Fitting a nanobody to a winged helix-turn-helix regulator

How does a binder cover exposed hydrophobic side chains while satisfying the charged and polar groups right beside them? That is the problem at this largely helical site on our target, a bacterial winged helix-turn-helix transcriptional regulator. Every structure here is computed, so every effect on binding is a prediction rather than a measurement.

Here is the target: MHDDPNATCPVARALDLIGDRWSLLIVRDAFDGVHRFSDFQRSLGMSRSMLSQRLQALQESGVLAQQPAVDGSRYHDYVLTPKGQALFTLVVALRQWGEA

And here is the starting nanobody: QVQLQESGGGLVQAGGSLRLSCAASGSISDGTLAGWYRQAPGKQREFVAISKNGLTDYAGSVKGRFTISRDNAKNTVYLQMNSLEPEDTAVYYCNVLRGYRLYWGQGTQVTVSA

Predicted complex (target, then binder):
Amino acid sequence: MHDDPNATCPVARALDLIGDRWSLLIVRDAFDGVHRFSDFQRSLGMSRSMLSQRLQALQESGVLAQQPAVDGSRYHDYVLTPKGQALFTLVVALRQWGEA
Amino acid sequence: QVQLQESGGGLVQAGGSLRLSCAASGSISDGTLAGWYRQAPGKQREFVAISKNGLTDYAGSVKGRFTISRDNAKNTVYLQMNSLEPEDTAVYYCNVLRGYRLYWGQGTQVTVSA
């Protein structure tokens, strides 16, 4: 019998969703007002394929949602859901630690 | 839909102070994420300050000199800027997150002379 001890750990569950190199950087950019695929790509320097995959994972986990762009274009905006907005304190802590 | 209007910018000598205001057309609460950003000529927009649920954070270059605050009864966010330096010269923008959307103001110019 060998339950994965991380299967019930809240930190491990969080890392399963946001513990890769890019997810929290995408969330930081969303807090800074980045919403378009091309703007994320420019900001982060990610390949189209990798960015698409990470944005899809963040949508499926409920951190981001897609909605029609407010400017009337045919593009979609990626926006922070209430679940994603709860990551605010984590992003602040990372910034403060990183500046130290 | 939220409209934001910044005010309080102007010309000030180095060492001086300014208080920026950002009036929102809709209600804001402690849980409403609000922030200040700035853009100097020829530079990218940069983070200055952010506030949500009593938690605040600042860019390292302004920490200790700038204070974000809010008066939710007036639907207004403030940036108190003390000990201003010429490098603080920029257009300052406020934003708030309402629903799933960040809304931005039009900006107010701050110019700090030597």
């Amino acid at each position: 019998m060998h339950d994965d001890p991380n299967a019930t750990c809240p930190v491990a569950r969080a890392l399963d969703l946001i513990g890769d190199r890019w997810s929290l950087l995408i969330v930081r950019d969303a807090f800074d007002g980045v919403h378009r695929f091309s703007d994320f790509q420019r900001s982060l320097g990610m390949s189209r394929s990798m960015l698409s995959q990470r944005l899809q994972a963040l949508q499926e986990s409920g951190v981001l949602a897609q909605q029609p762009a407010v400017d009337g274009s045919r593009y979609h905006d990626y926006v922070l859901t209430p679940k994603g907005q709860a990551l605010f304190t984590l992003v602040v802590a990372l910034r403060q630690w990183g500046e130290a | 839909q939220v409209q934001l209007q910044e005010s309080g910018g102007g010309l000030v000598q180095a060492g001086g102070s300014l208080r920026l205001s950002c009036a929102a057309s809709g209600s804001i609460s402690d849980g409403t994420l609000a922030g200040w950003y700035r853009q100097a000529p020829g530079k990218q927009r940069e983070f200055v300050a952010i506030s949500k649920n009593g938690l605040t954070d600042y860019a390292g270059s302004v920490k200790g000199r700038f204070t974000i605050s809010r008066d939710n009864a007036k639907n207004t966010v403030y940036l108190q800027m003390n000990s201003l330096e010429p490098e603080d010269t920029a257009v300052y923008y406020c934003n708030v997150l309402r629903g799933y959307r960040l809304y931005w103001g039009q900006g107010t110019q701050v110019t700090v002379s030597a």

Numbering runs sequentially along each chain, without an antibody scheme. At the outset, the binder's Leu33, Ile50 and Lys52 gather around target Phe88, while its Asp57 forms a salt bridge with target Arg95. Its third binding loop, CDR3, lies against target residues including Pro82 and Gln85. Each step makes one swap in the template, meaning the best design so far.

Step 1. We begin with tyrosine 100 to phenylalanine, in CDR3, and the result is a looser predicted binder than the template. The tyrosine rests against target Val79, Thr81 and Pro82. Only a hydroxyl is removed, yet the variant cannot be placed on the target with confidence. No hydrogen bond from that hydroxyl is evident, so the contacts leave the loss unexplained. We keep the template.

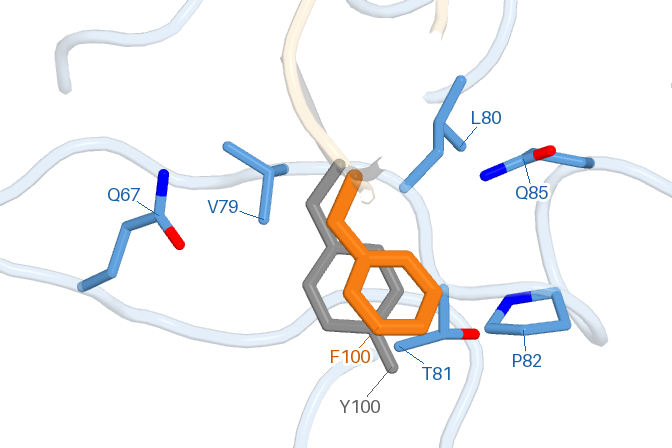
Tyrosine 100 to phenylalanine, with the old side chain in gray, the new one in orange, and target residues including Val79, Thr81 and Pro82 in blue. The close-ups each come from a single predicted structure, whose polar contacts are dashed; the text follows the consensus of the predictions, so the two can differ.

Step 2. Next comes glycine 99 to tyrosine, also in CDR3. The computed verdict is a severely impaired binder. Gly99 makes a backbone hydrogen bond to target Gln85, and with tyrosine no reliable binding arrangement emerges. The loop may need glycine's backbone freedom, or may pass too close to the target to admit a ring. Glycine stays.

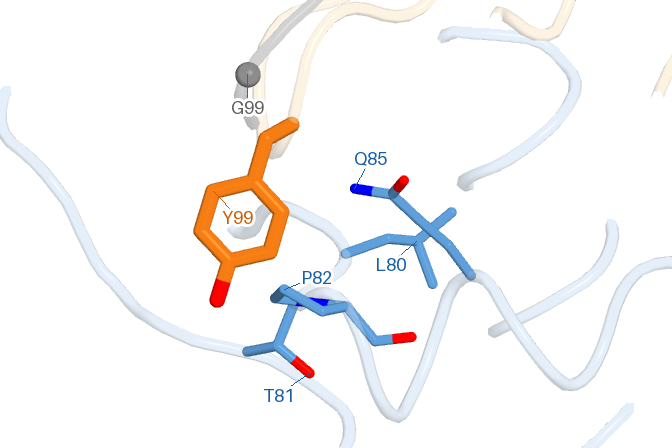
Glycine 99 to tyrosine, overlaid on the template's pose beside target Leu80, Thr81, Pro82 and Gln85.

Step 3. For isoleucine 50 to alanine, in CDR2, predicted affinity rises relative to the template. Both side chains touch target Phe88, so a methyl group is enough to keep that contact. Elsewhere, binder Leu102 loses its contact with target Gly33. Perhaps trimming the branched side chain lets the target's ring settle more comfortably. Ala50 enters the template.

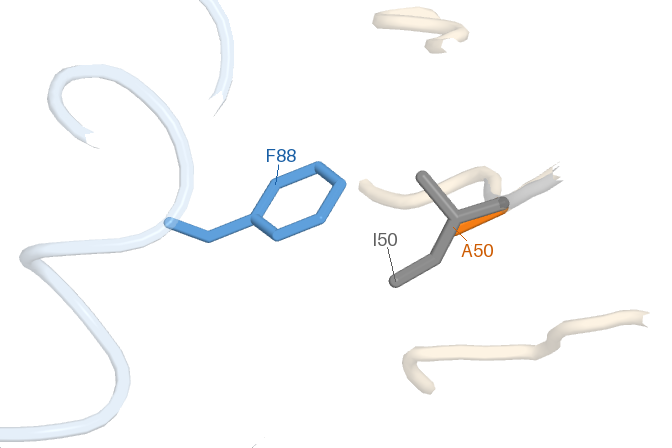
Isoleucine 50 to alanine, next to target Phe88.

Step 4. The model says that lysine 52 to isoleucine, in CDR2, greatly weakens the interface. Lysine lies against target Phe88, whereas the isoleucine variant finds no convincing placement. Lysine's long, flexible carbon chain can drape over a ring, and isoleucine, shorter and branched near the backbone, may be unable to follow that path. The swap is dropped.

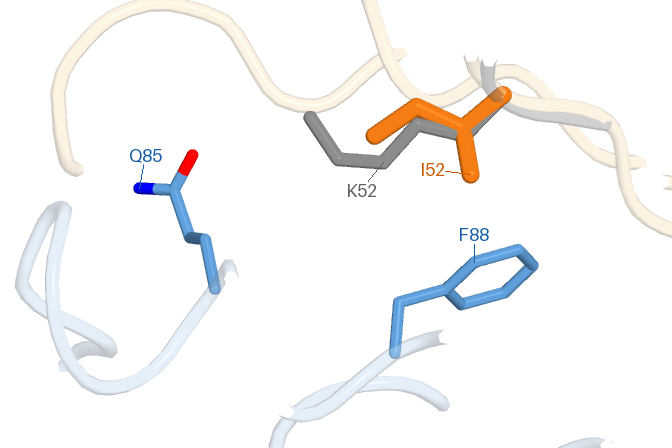
Lysine 52 to isoleucine, superimposed on the template's pose with target Gln85 and Phe88.

Step 5. Built into the template, serine 51 to proline is predicted to loosen binding sharply. This CDR2 serine only grazes target Phe88, but with proline the whole binding geometry becomes uncertain. Proline restricts the backbone and removes its amide hydrogen, which could displace the binder's neighboring Ala50 and Lys52. Serine remains.

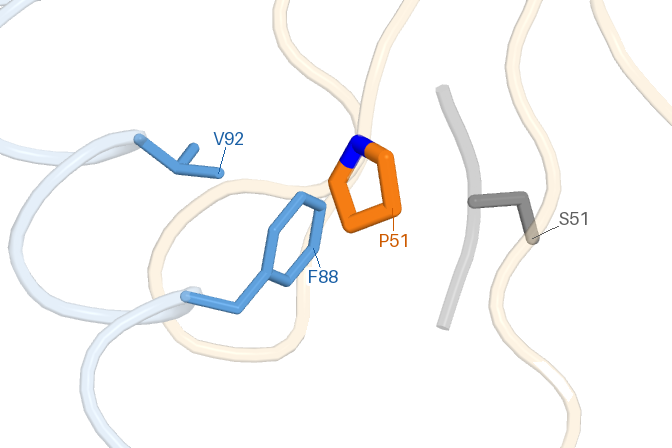
Serine 51 to proline, laid onto the template's pose near target Phe88 and Val92.

Step 6. Now it is leucine 55 to phenylalanine, in CDR2, under evaluation, and the modeled binder is looser than the template. Leucine spans target Phe88, Thr89 and Val92, while phenylalanine reaches only Thr89. A flat, rigid ring apparently follows this helical surface less well, so the larger side chain covers less of it. We retain leucine.

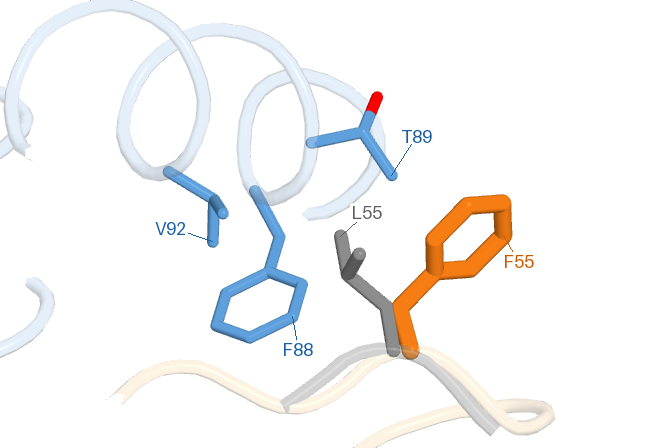
Leucine 55 to phenylalanine, alongside target Phe88, Thr89 and Val92.

Step 7. For leucine 33 to tyrosine, in CDR1, computed affinity goes up. Tyrosine keeps leucine's partners, target Phe31 and Phe88, and an aromatic ring plausibly fits these rings better. Contacts also appear nearby: binder Lys52 meets target Gln85, and binder Asp57 nestles against target Phe88 and Arg95. The gain may therefore reflect a wider settling of the interface. Tyr33 joins Ala50 in the template.

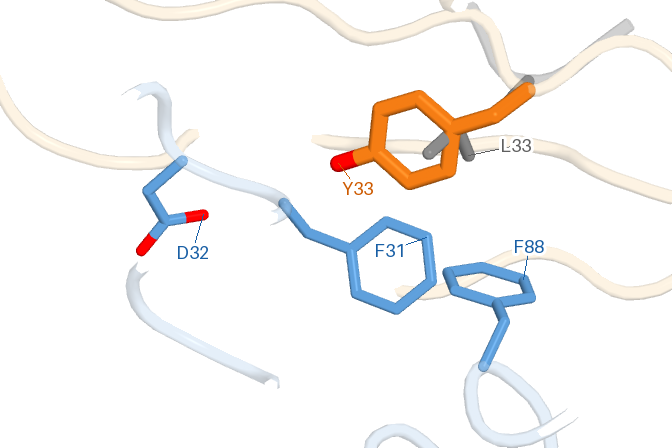
Leucine 33 to tyrosine, with target Phe31, Asp32 and Phe88.

Step 8. According to the model, alanine 59 to glycine leaves the interface about as strong as before. Either residue, at this end of CDR2, merely brushes target Glu99, so the methyl group probably contributes little. Binder Asp57 loses its contact with target Phe88 at no evident cost. With nothing gained, the template stands.

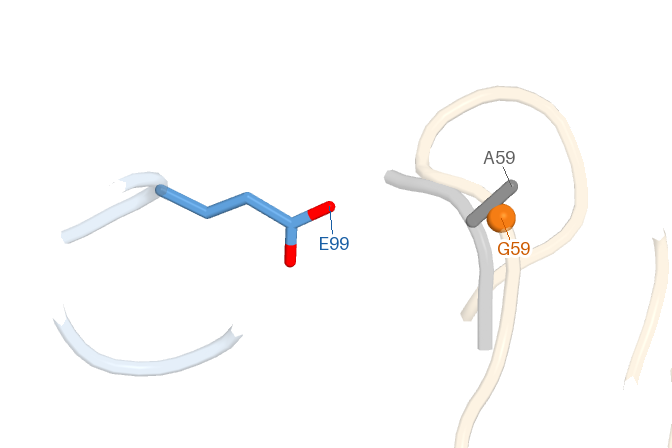
Alanine 59 to glycine, near target Glu99.

Step 9. Introduced at the base of CDR3, asparagine 95 to isoleucine loosens predicted binding a great deal. The asparagine hardly reaches target Phe31, and isoleucine makes no persistent contact with the target. Meanwhile binder Leu97 loses its hold on Phe31. This suggests an indirect role for the asparagine in positioning the loop. It stays in place.

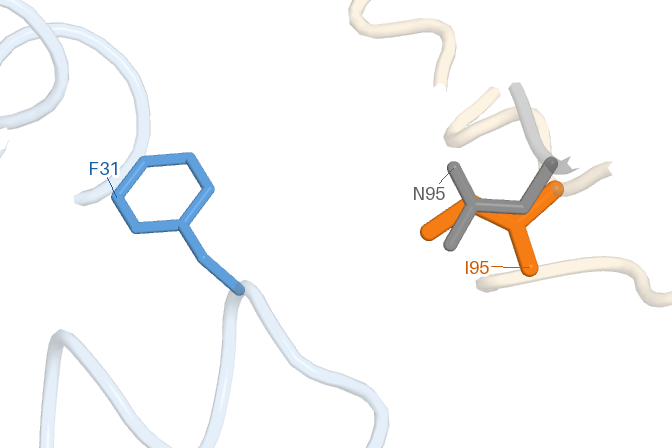
Asparagine 95 to isoleucine, shown with target Phe31.

Step 10. Here the swap is leucine 102 to threonine, in CDR3, and the variant is expected to bind about as tightly as the template. Leucine leans on target His35, while threonine hydrogen bonds to it. Binder Tyr100 also gains a backbone hydrogen bond to target Gln67. The new bonds may only repay the lost packing and the cost of taking polar groups out of water. Leucine is kept.

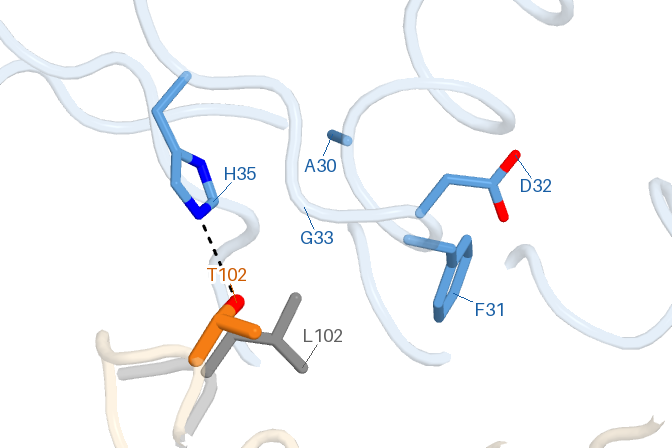
Leucine 102 to threonine, beside target Asp32, Gly33 and His35.

Step 11. Consider lysine 52 to methionine. The predicted verdict is a roughly equivalent binder. Methionine touches target Gln85 and Phe88 just as lysine does, although binder Asp57 slips off Phe88. Set beside the isoleucine result, this suggests that a long, unbranched chain matters more here than a positive charge. The template keeps lysine.

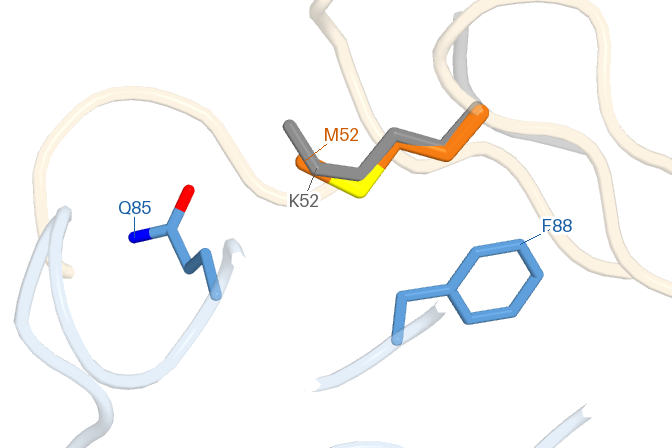
Lysine 52 to methionine, with target Gln85 and Phe88.

Step 12. For leucine 97 to arginine, in CDR3, modeled affinity falls. Leucine sits against target Phe31 and Gln85. Arginine keeps the Gln85 contact and hydrogen bonds to the backbone of target Ala30 and Phe31, but gives up the packing against Phe31. Those bonds seemingly cannot pay for placing a charge where a hydrophobic contact was. Leucine stays.

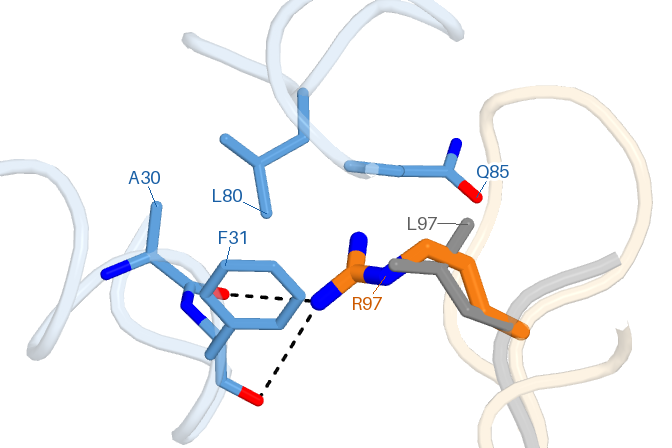
Leucine 97 to arginine, among target Ala30, Phe31, Leu80 and Gln85.

Step 13. The model says that aspartate 57 to leucine, in CDR2, weakens the interface drastically. Aspartate contacts target Phe88, Val92 and Arg95, forming a salt bridge with the arginine. Leucine has a similar branched outline but no charge, and the variant yields no trustworthy complex. Loss of the charge pair is the likely cause, and we keep aspartate.

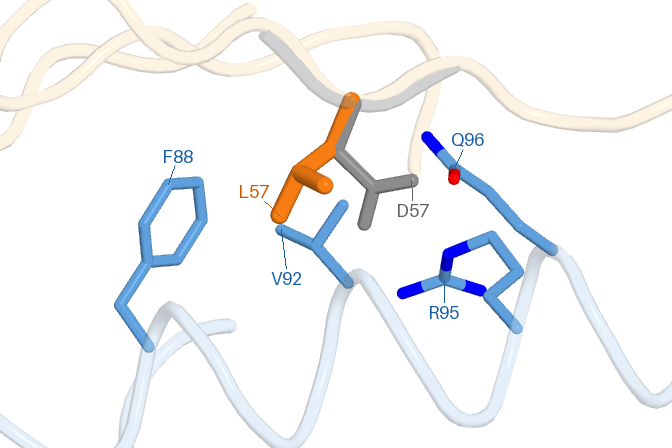
Aspartate 57 to leucine, overlaid on the template's pose by target Phe88, Val92, Arg95 and Gln96.

Step 14. Engineered into the same position, aspartate 57 to tyrosine greatly loosens computed binding. Again the binder's placement is uncertain. An aromatic ring can in principle stack against arginine, but here it does not appear to replace the salt bridge to target Arg95. Both replacements point toward a need for a compact, negatively charged group. The template is unchanged.

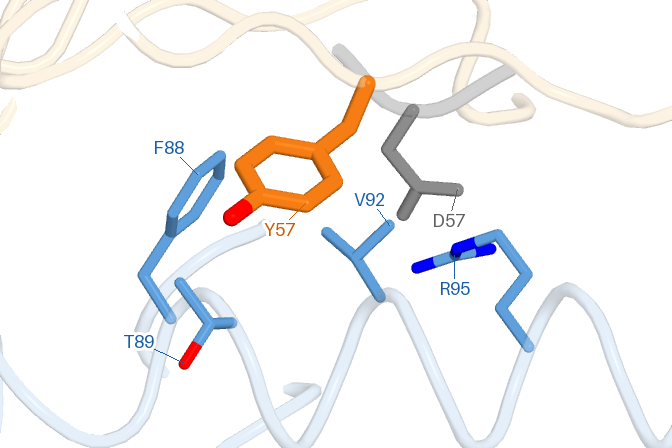
Aspartate 57 to tyrosine, with target Phe88, Thr89, Val92 and Arg95.

Step 15. This time we evaluate tyrosine 100 to methionine, and the result is a tighter predicted binder than the template. Tyrosine by now touches target Ala65, Val79, Thr81 and Pro82, while methionine touches only Thr81 and Pro82, so the contacts alone do not explain the gain. A flexible chain may fit this spot better than the ring of either tyrosine or phenylalanine. Met100 is carried forward.

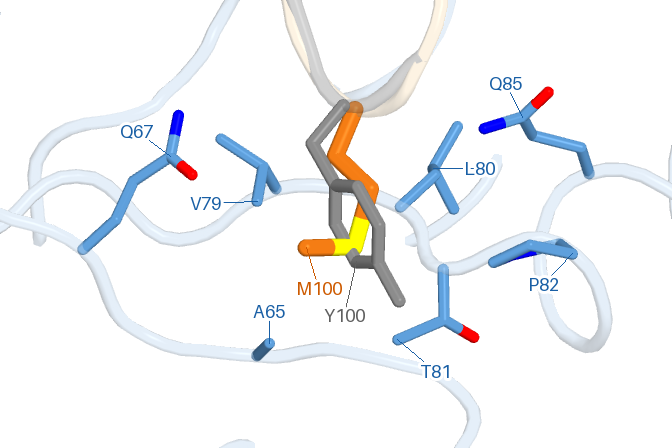
Tyrosine 100 to methionine, near target residues including Ala65, Val79, Thr81 and Pro82.

Step 16. Now take tyrosine 33 to glutamate. The modeled verdict is a badly impaired binder. Tyrosine lies against target Phe31 and Phe88, and the glutamate variant has no dependable docking position. Leucine and tyrosine both offer these rings a nonpolar surface, whereas a carboxylate would probably be costly to bury there. Tyrosine remains.

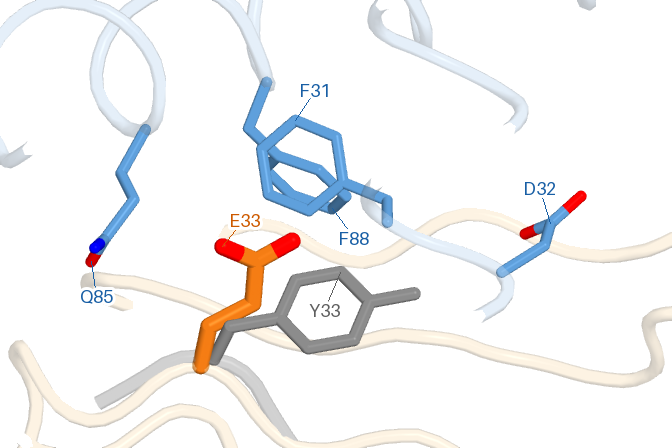
Tyrosine 33 to glutamate, laid onto the template's pose with target Phe31, Asp32, Gln85 and Phe88.

The best design overall combines isoleucine 50 to alanine, leucine 33 to tyrosine and tyrosine 100 to methionine. It is predicted to bind far better than the starting nanobody, and its interface is modeled with confidence.

Here is its sequence: QVQLQESGGGLVQAGGSLRLSCAASGSISDGTYAGWYRQAPGKQREFVAASKNGLTDYAGSVKGRFTISRDNAKNTVYLQMNSLEPEDTAVYYCNVLRGMRLYWGQGTQVTVSA

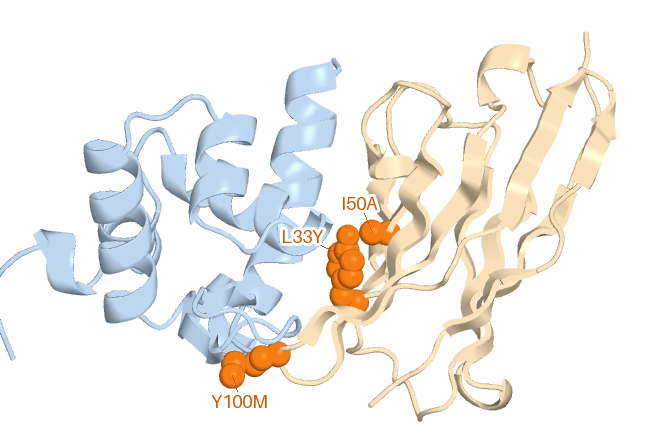
The whole final complex, with the target in pale blue, the binder in pale orange, and side chains that differ from the start as orange spheres.

So what does this target want? Around its Phe31 and Phe88, the predictions favor nonpolar surface of the appropriate shape: on the binder, tyrosine at 33, a small side chain at 50, a long, unbranched one at 52, and leucines at 55 and 97. They favor aspartate at binder position 57 to pair with target Arg95, glycine at 99 with its backbone bond to target Gln85, and flexible methionine at 100 against target Thr81 and Pro82. Binder positions 59 and 102 tolerate the swaps tried, while framework contacts, such as binder Tyr37 with target Asp32, remain untested.

The same predictions argue against a negative charge at binder position 33, arginine at 97, branching near the backbone at 52, and rings at 55, 57 or 99. They also favor leaving the binder's Ser51 and Asn95 alone: both scarcely touch the target, yet they may hold its contact partners in place.